Designing an antibody Fv against a putative addiction module antidote protein

The site on this target, a putative addiction module antidote protein from Pseudomonadota, posed a problem of mixed chemistry. Its mostly helical surface set aromatic and aliphatic side chains among arginines, a lysine and acidic residues. A binder had to cover the nonpolar parts while finding partners for any charges it shielded from water.

Target sequence: MVKISELKRFDMADHLDSEEAIADYLSMILEEDDPEAFIQALGTVARARSMKEIAEKTGLNRESLYKALSGDSSPRYETIAKVVGALGLKIAIVPQTVH

Starting antibody Fv: VH: EVQLVQSGAEVKKPGASVKVSCKASGYTFTDYLIYWVRQAPGQGLEWIGEIDPKVGYTNFNEKFKSRATLTVDTSTSTAYLELSSLRSEDTAVYYCARFYNDDYWGQGTLVTVSS VL: DIQMTQSPSSLSASVGDRVTITCKASQNVFFFLAWFQQKPGKAPKGLIRSATTLESGVPSRFSGSGSGTDFTLTISSLQPEDFATYYCQQQETLPFTFGQGTKVEIK

The predicted pose of the binder on its target:
């Protein structure tokens, strides 16, 4: 038997624990065609979740992670992919629609 | 159980420096960022900066970047804010905080800058 | 810097009233918004994180809603201990700026 309050509790999950919410945030930033903003956004999510957790999942030391996600850097794609993967996400290439 | 305990009130003259301490207990100090916020009398809250106690990495509000220094001593689980070249408008209560899941705040440290 | 504008700056209310405080960001901060309560002479206390998530120990009469640029803190039935100043803070882009505060006073 499922109570309505139990269903509502499921719907009230923290956005930082929602892969869909994080993906929506990062994807909206990516559409701005601003690589620095995207790196900053990854840093925002990583700090909000836990820099410790992201470092552990990526295998990067924490200092390297901070430097890569500073927004002033040009991290390798490998680093970006590892961080995105640690968030439970992946990057997909889709055709660009031209007007 | 999580506590952030700050050093006592300070009175300083313009041009001096102040160093406020924030001792953490009840959790693993190096796992979470420490934030610093201030509040001038009768005013709102102003974010100063943050430090990762594990590696010492910092970010600052640009307004404070040239005068503020954030450090930690992991052996005593203590964070420090040092603010130099003090002015009368730096008179405020200074707070440390830990923002992860639930927020925890220090009790505040009043710094008074007067001639 | 992202400006955070709260409305109203102050209000007077009675115990049992429903209180609504709004916070508007000068640009999209998505769900990266927190609400804090501060009583005179005390440190701020976190109420809401990620726009809608109650912090532990916060009474269920408090709720947060909104995303993007428009956010609301609601107290469904004001209690004597709820008379305080409330602040929002965006946590999306450094520096993490606060709203100017909303003082809730006894009518």
């Amino acid at each position: 038997m499922v109570k309505i309050s139990e269903l509502k509790r499921f719907d009230m999950a923290d956005h930082l624990d929602s892969e869909e919410a994080i993906a929506d945030y990062l994807s909206m930033i990516l559409e701005e065609d601003d690589p620095e903003a995207f790196i900053q956004a990854l840093g925002t999510v990583a700090r909000a979740r836990s820099m410790k957790e992201i470092a552990e999942k990526t295998g990067l030391n924490r200092e390297s992670l901070y430097k890569a996600l500073s927004g002033d850097s040009s991290p390798r794609y490998e680093t970006i992919a590892k961080v995105v993967g640690a968030l439970g996400l992946k990057i997909a290439i889709v055709p660009q629609t031209v007007h | 159980e999580v506590q952030l305990v700050q050093s006592g009130a300070e009175v300083k003259k313009p041009g001096a420096s102040v160093k406020v301490s924030c001792k953490a207990s009840g959790y693993t100090f190096t796992d979470y960022l420490i934030y610093w916020v201030r509040q001038a009398p009768g005013q709102g809250l102003e974010w100063i900066g943050e430090i990762d106690p594990k590696v010492g990495y910092t970010n600052f509000n640009e307004k404070f970047k040239s005068r503020a220094t954030l450090t930690v001593d992991t052996s005593t689980s203590t964070a420090y804010l040092e603010l130099s070249s003090l002015r009368s408008e730096d008179t405020a209560v200074y707070y440390c905080a830990r923002f992860y899941n639930d927020d925890y705040w220090g009790q505040g440290t009043l710094v008074t800058v007067s001639s | 810097d992202i400006q955070m504008t709260q409305s109203p700056s102050s209000l007077s209310a009675s115990v049992g009233d429903r209180v609504t405080i709004t916070c508007k960001a000068s640009q999209n901060v998505f769900f990266f918004l927190a609400w804090f309560q501060q009583k005179p002479g005390k440190a701020p206390k976190g109420l809401i994180r990620s726009a809608t998530t109650l912090e532990s120990g916060v009474p269920s009469r408090f709720s947060g809603s909104g995303s993007g640029t428009d956010f609301t803190l609601t107290i469904s039935s004001l209690q004597p201990e709820d008379f305080a100043t409330y602040y929002c803070q965006q946590q999306e882009t450094l520096p993490f700026t606060f709203g100017q505060g909303t003082k809730v006073e006894i009518k």

All structures and outcomes described here came from computation, and none was measured in an experiment. HC and LC denote the binder's heavy and light chains, and residues are numbered sequentially along each chain, not by an antibody numbering scheme. Each step made one change to the running best and was compared with it.

In the starting model, the HC faced the target's Arg47, Lys52, Arg62 and Tyr66, with a carboxylate paired to each of those basic residues. The LC laid the phenylalanines of CDR-L1 across a stretch from target His15 to Ile29 and on to Thr44, and made polar contacts with target Asp14 and Tyr25.

Step 1. LC p.Ser50Glu, in CDR-L2, lowered predicted affinity. The serine had hydrogen-bonded to target Asp14 and, through a backbone bond, to His15. Glutamate instead formed a salt bridge with target Arg49, and the binder shifted. LC Phe31 left target His15 and Leu16 for Ile22, and LC Arg49 lost its salt bridge to Asp14. A longer, negative side chain probably sat poorly beside that aspartate, and the new ion pair did not appear to repay the disruption. The starting design remained the running best.

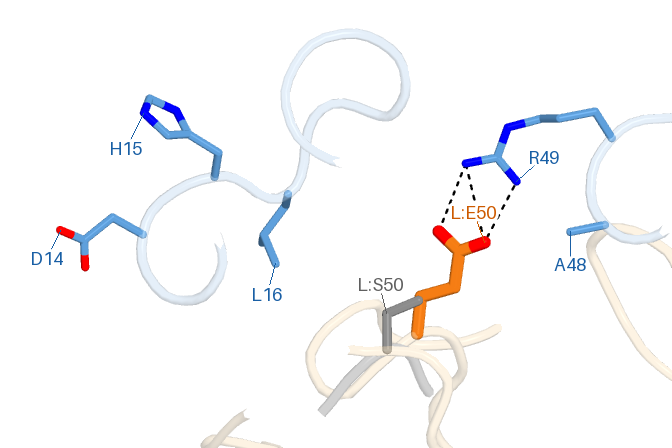
LC p.Ser50Glu is shown with target Asp14, His15, Leu16, Ala48 and Arg49; in the close-ups the old side chain is gray, the new one orange and the target's residues blue. The close-ups each come from a single predicted structure, whose polar contacts are dashed; the text follows the consensus of the predictions, so the two can differ.

Step 2. LC p.Phe30Leu, in CDR-L1, brought a large predicted loss. The phenylalanine had rested against target Tyr25, Met28 and Ile29, a nonpolar helical surface suited to a broad ring. The leucine variant could not be placed on the target with confidence, so its contacts were unknown. The smaller side chain may have covered too little of that surface, though this could only be inferred from the earlier structure. Phe30 was retained.

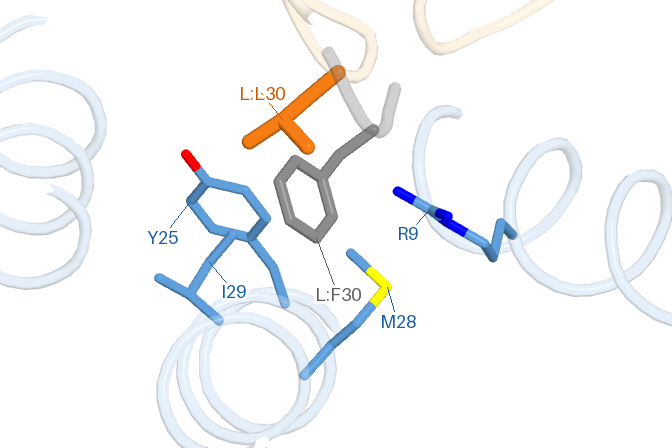
LC p.Phe30Leu is shown with target Arg9, Tyr25, Met28 and Ile29.

Step 3. LC p.Phe96Trp, in CDR-L3, was computed to be favorable. The phenylalanine had only grazed target Arg47, and the tryptophan made no consistent contact with the target, so the contacts did not explain the gain. The larger ring might have supported neighboring loops where the two antibody chains meet, but that was conjecture. This variant became the running best.

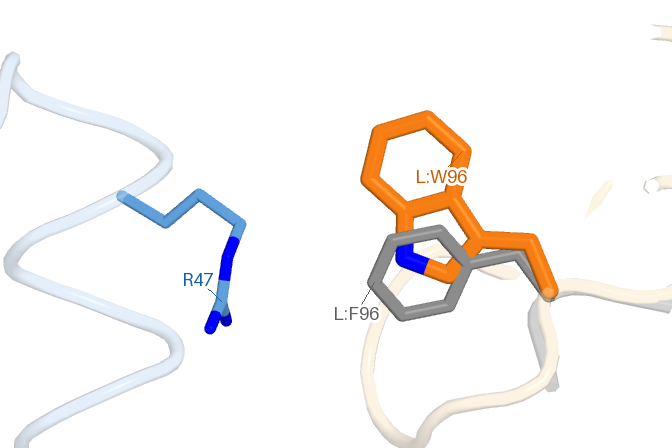
LC p.Phe96Trp is shown with target Arg47.

Step 4. With HC p.Tyr100Pro, in CDR-H3, predicted affinity was higher. Tyrosine had lain against target Ser50, whereas proline touched both Ala48 and Ser50. The adjacent HC Phe99 also gained contact with target Arg47 and Ala48. Proline is compact and restricts the backbone, so it plausibly let the loop settle closer to these small target residues and brought the neighboring ring into position. The change was carried forward alongside LC Trp96.

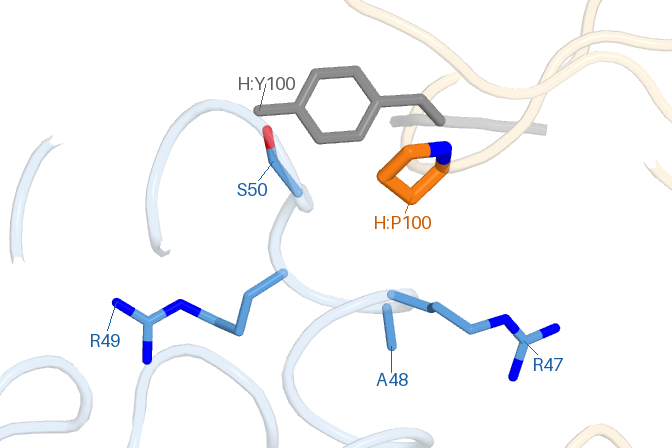
HC p.Tyr100Pro is shown with target Arg47, Ala48, Arg49 and Ser50.

Step 5. HC p.Val55Ile, in CDR-H2, left predicted affinity essentially unchanged. Valine and isoleucine both lay against target Arg62, Glu63 and Tyr66. Each is nonpolar and branched at the beta carbon, and the extra methyl group seemed to be accommodated without reaching anything new. The running best kept its valine.

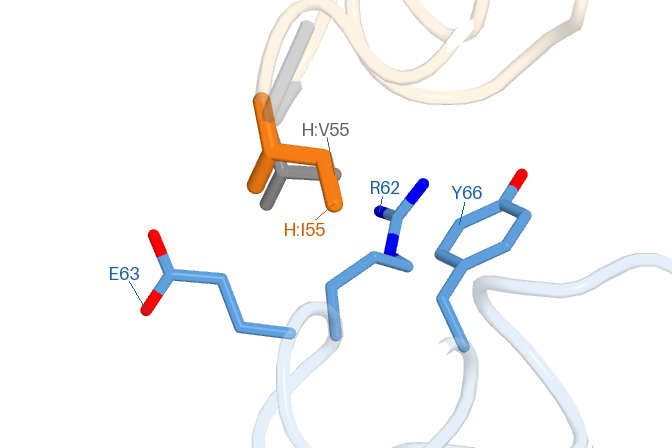
HC p.Val55Ile is shown with target Arg62, Glu63 and Tyr66.

Step 6. LC p.Glu92Phe, in CDR-L3, was computed to be strongly unfavorable. Glutamate had both leaned on target Tyr25 and hydrogen-bonded to it, besides making a backbone hydrogen bond with Thr44. Phenylalanine preserved the nonpolar contact and the backbone bond, but had no acceptor for the tyrosine hydroxyl. Farther away, LC Arg49 and LC Ser50 lost their bonds to target Asp14, and LC Phe31 lost His15. Target Tyr25 apparently needed a polar partner here more than another ring, and the change was dropped.

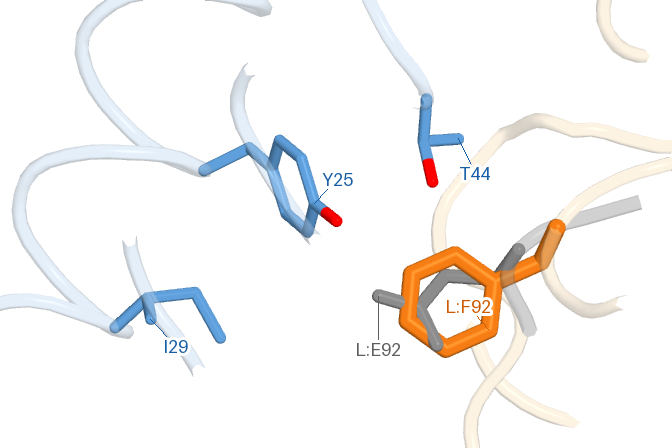
LC p.Glu92Phe is shown with target Tyr25, Ile29 and Thr44.

Step 7. HC p.Tyr57Leu, in CDR-H2, gave a predicted loss. Both side chains touched target Tyr66, although leucine could not offer the same flat aromatic face. Across the interface, LC Thr52 gained contact with target Leu16, while LC Phe31 and LC Ser50 parted from His15 and the serine's hydrogen bond to Asp14 disappeared. A poorer fit against Tyr66 may have altered how the whole Fv sat. Tyr57 stayed.

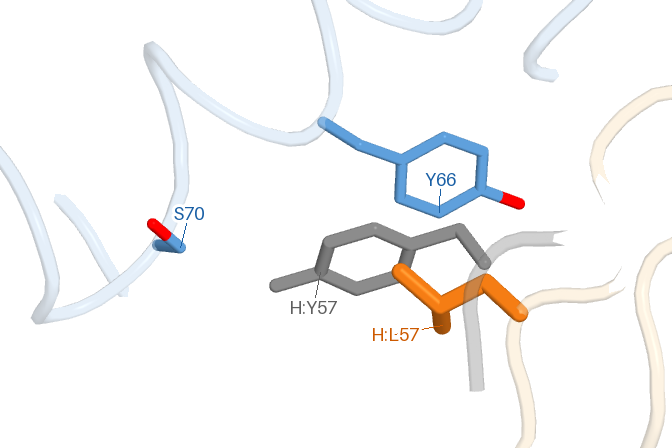
HC p.Tyr57Leu is shown with target Tyr66 and Ser70.

Step 8. Predicted affinity fell with LC p.Arg49Glu, a framework change just before CDR-L2. The arginine had formed a salt bridge with target Asp14, and glutamate found no lasting partner. LC Ser50 also lost its hydrogen bond to Asp14, and LC Phe31 again exchanged target His15 and Leu16 for Ile22. The reversal probably turned an attraction into a repulsion, echoing the acid introduced next door in step 1. The running best was unchanged.

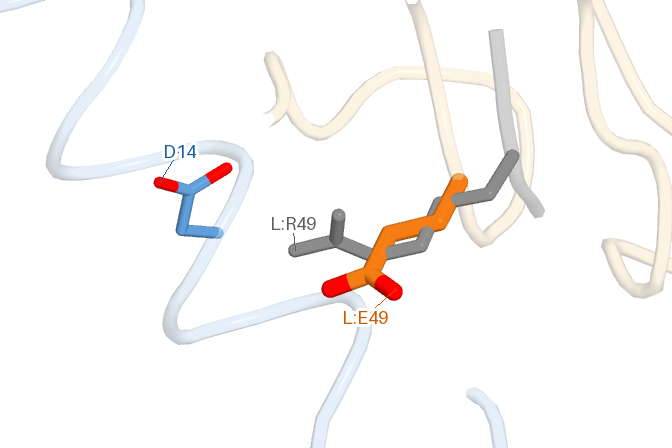
LC p.Arg49Glu is shown with target Asp14.

Step 9. LC p.Phe32Ile, in CDR-L1, made predicted affinity much lower. The ring had spanned target Tyr25 and Thr44, but isoleucine reached only Tyr25. LC Phe31 picked up Tyr25 and lost His15, and the bonds from LC Arg49 and LC Ser50 to target Asp14 were gone. The shorter side chain seemed unable to fill the space between these target helices, with the neighbors rearranging as a result. The change was not kept.

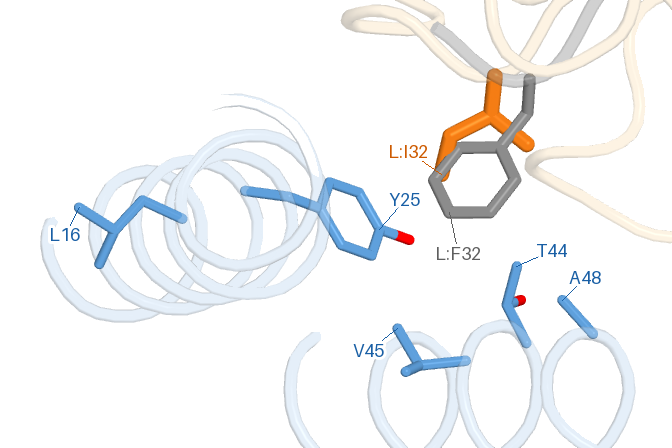
LC p.Phe32Ile is shown with target Leu16, Tyr25, Thr44, Val45 and Ala48.

Step 10. HC p.Phe99Tyr, in CDR-H3, produced a predicted gain. Tyrosine lay against target Arg47 and Ala48, just as phenylalanine had. An aromatic face generally suits arginine, and the hydroxyl may have made the ring a better match for these polar surroundings. No new hydrogen bond to the target appeared, however, so the contacts left the gain unexplained. Tyr99 joined HC Pro100 and LC Trp96 in the running best.

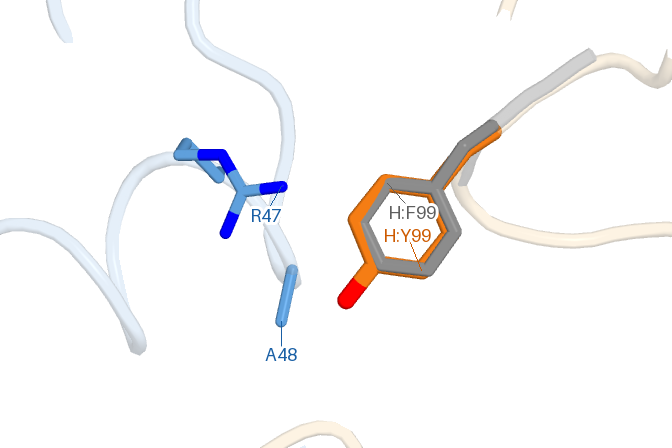
HC p.Phe99Tyr is shown with target Arg47 and Ala48.

Step 11. For HC p.Asp52Leu, in CDR-H2, the predicted loss was large. Aspartate had formed a salt bridge with target Arg62 and a hydrogen bond with Tyr66, while also resting against that tyrosine. Leucine retained only the nonpolar contact with Tyr66, and HC Lys54 came away from Arg62. Because the two side chains are broadly alike in shape, the missing carboxylate was the likeliest cause. Asp52 was retained.

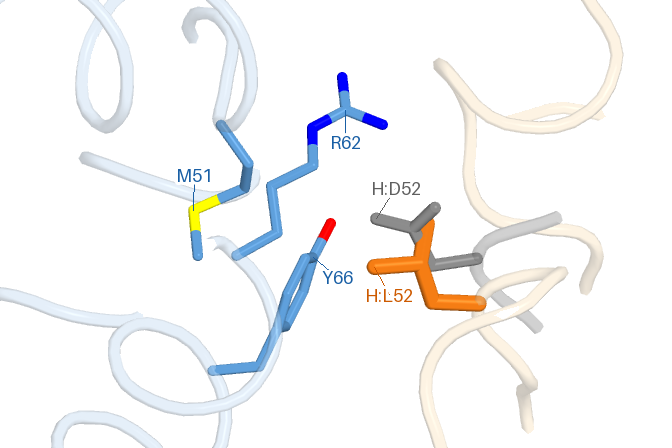
HC p.Asp52Leu is shown with target Met51, Arg62 and Tyr66.

Step 12. LC p.Thr53Ile, in CDR-L2, was computed to be unfavorable. Threonine had touched target Asp14, and isoleucine extended that contact to His15. At the same time, LC Phe31 lost His15 and LC Ser50 lost its hydrogen bond to Asp14. The bulkier, wholly nonpolar side chain may have displaced better interactions at this polar edge. The running best kept threonine.

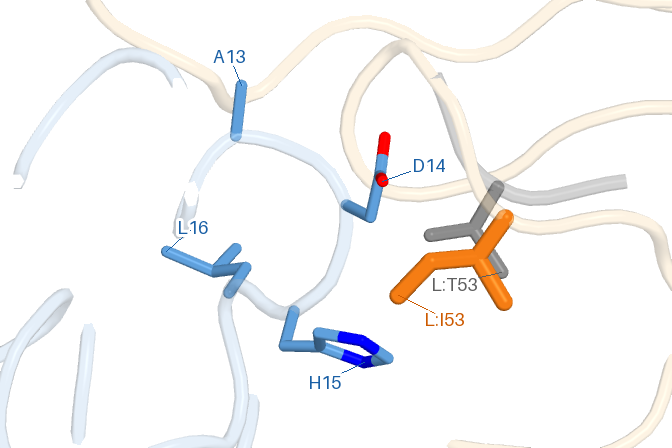
LC p.Thr53Ile is shown with target Ala13, Asp14, His15 and Leu16.

Step 13. HC p.Pro100Asp, in CDR-H3, sharply lowered predicted affinity. Proline had fitted against target Ala48 and Ser50, whereas aspartate held no stable contact, despite the arginines nearby. HC Tyr99 lost target Arg47, HC Asp31 lost its salt bridge to Lys52, and LC Phe31 lost His15. Together with step 4, this suggested that the position rewarded a compact, uncharged residue that held the loop's shape. Proline stayed in place.

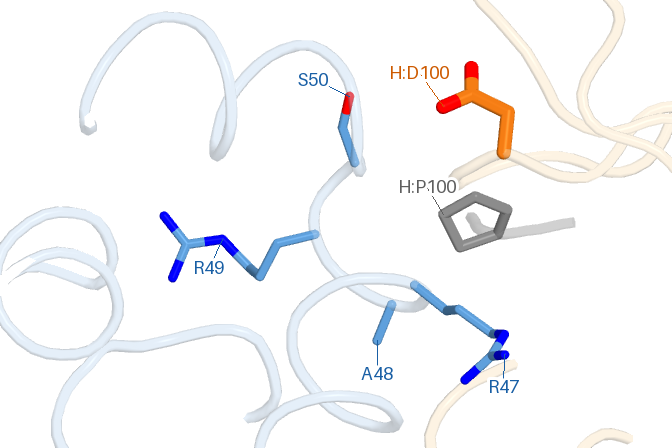
HC p.Pro100Asp is shown with target Arg47, Ala48, Arg49 and Ser50.

Step 14. A large predicted loss followed HC p.Tyr99Leu, also in CDR-H3. Tyrosine had covered target Arg47 and Ala48, while leucine merely brushed Arg47. Both phenylalanine and tyrosine had reached those residues, so the length and flat face of a ring appeared to matter more than hydrophobicity alone. The change was discarded.

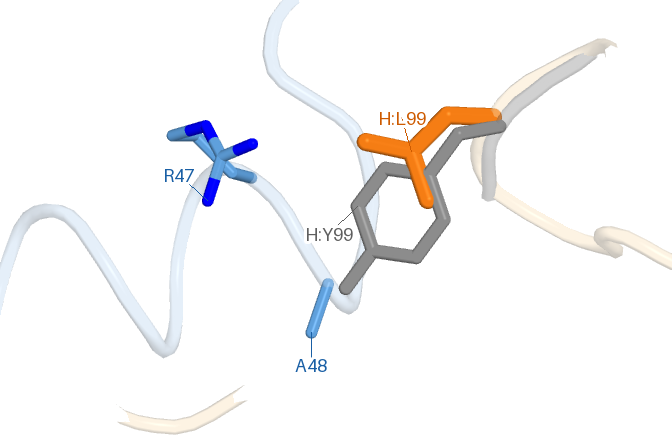
HC p.Tyr99Leu is shown with target Arg47 and Ala48.

Step 15. HC p.Val55Tyr, in CDR-H2, was computed to be highly unfavorable. In the current running best, valine touched target Glu63 and Tyr66. Tyrosine lay against Arg62 and Glu63 but gave up Tyr66. Since isoleucine had been tolerated and had kept that contact, the position seemed to have room for a modest branched side chain but not for a long ring. Valine remained.

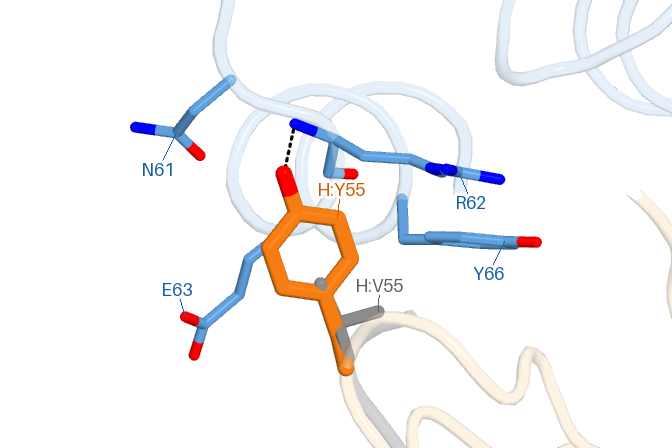
HC p.Val55Tyr is shown with target Asn61, Arg62, Glu63 and Tyr66.

Step 16. Predicted affinity was far lower with LC p.Phe32Leu, in CDR-L1. By this stage the phenylalanine touched target Leu16 as well as Tyr25 and Thr44, and leucine kept only Tyr25. Isoleucine had shown the same limitation in step 9, which pointed to the missing ring, rather than the position of the branch, as the cause. The running best stood.

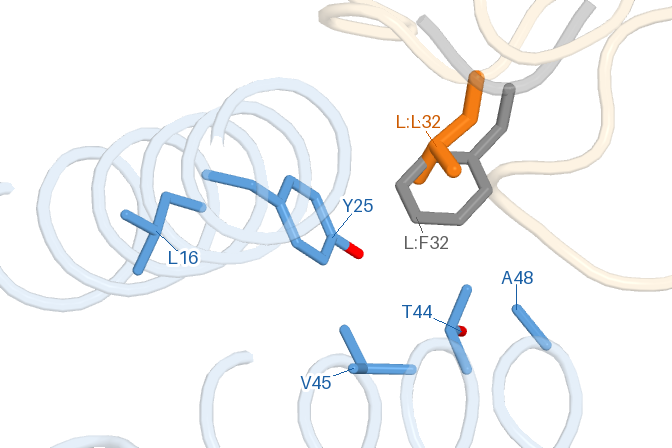
LC p.Phe32Leu is shown with target Leu16, Tyr25, Thr44, Val45 and Ala48.

The best design overall was the one reached in step 10, carrying LC p.Phe96Trp, HC p.Tyr100Pro and HC p.Phe99Tyr. Its predicted affinity was much higher than that of the starting design, and its interface was modelled with confidence.

Final antibody Fv: VH: EVQLVQSGAEVKKPGASVKVSCKASGYTFTDYLIYWVRQAPGQGLEWIGEIDPKVGYTNFNEKFKSRATLTVDTSTSTAYLELSSLRSEDTAVYYCARYPNDDYWGQGTLVTVSS VL: DIQMTQSPSSLSASVGDRVTITCKASQNVFFFLAWFQQKPGKAPKGLIRSATTLESGVPSRFSGSGSGTDFTLTISSLQPEDFATYYCQQQETLPWTFGQGTKVEIK

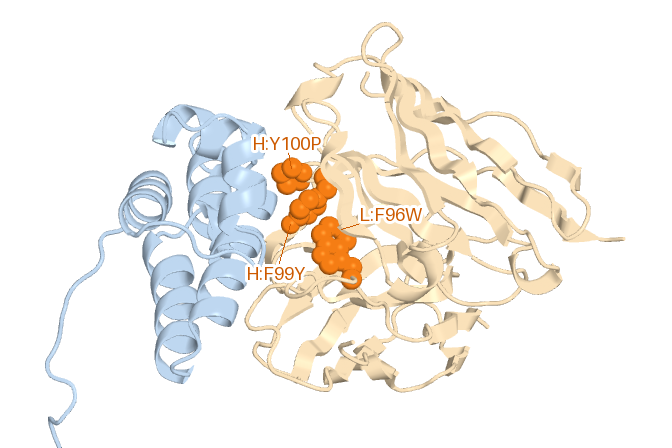
The whole final complex is shown with the target in pale blue, the binder in pale orange and the side chains that differ from the start as orange spheres.

For this target, the predictions favored aromatic rings on the exposed helical surfaces: LC Phe30 against target Tyr25, Met28 and Ile29, LC Phe32 between Leu16, Tyr25 and Thr44, HC Tyr57 against Tyr66, and HC Tyr99 over Arg47 and Ala48. Leucine gave a predicted loss at each of these positions. Compact side chains were preferred at HC 100, where proline met target Ala48 and Ser50, and at HC 55, where valine or isoleucine met Tyr66. Tryptophan was favored at LC 96 for reasons the contacts did not reveal.

The predictions also favored specific polar partners: HC Asp52 for target Arg62 and Tyr66, LC Glu92 for Tyr25, and LC Arg49, Ser50 and Thr53 around Asp14. The salt bridges from HC Asp31 to target Lys52 and from HC Glu50 to Arg47 were present in the final model, as was the contact of LC Phe31 with His15, Leu16 and Ala21, but those binder positions were never varied. The changes to avoid, by these predictions, were trading the interface rings for aliphatic side chains, replacing those polar partners with nonpolar ones, placing acids beside target Asp14 or at HC 100, and putting a bulky ring at HC 55.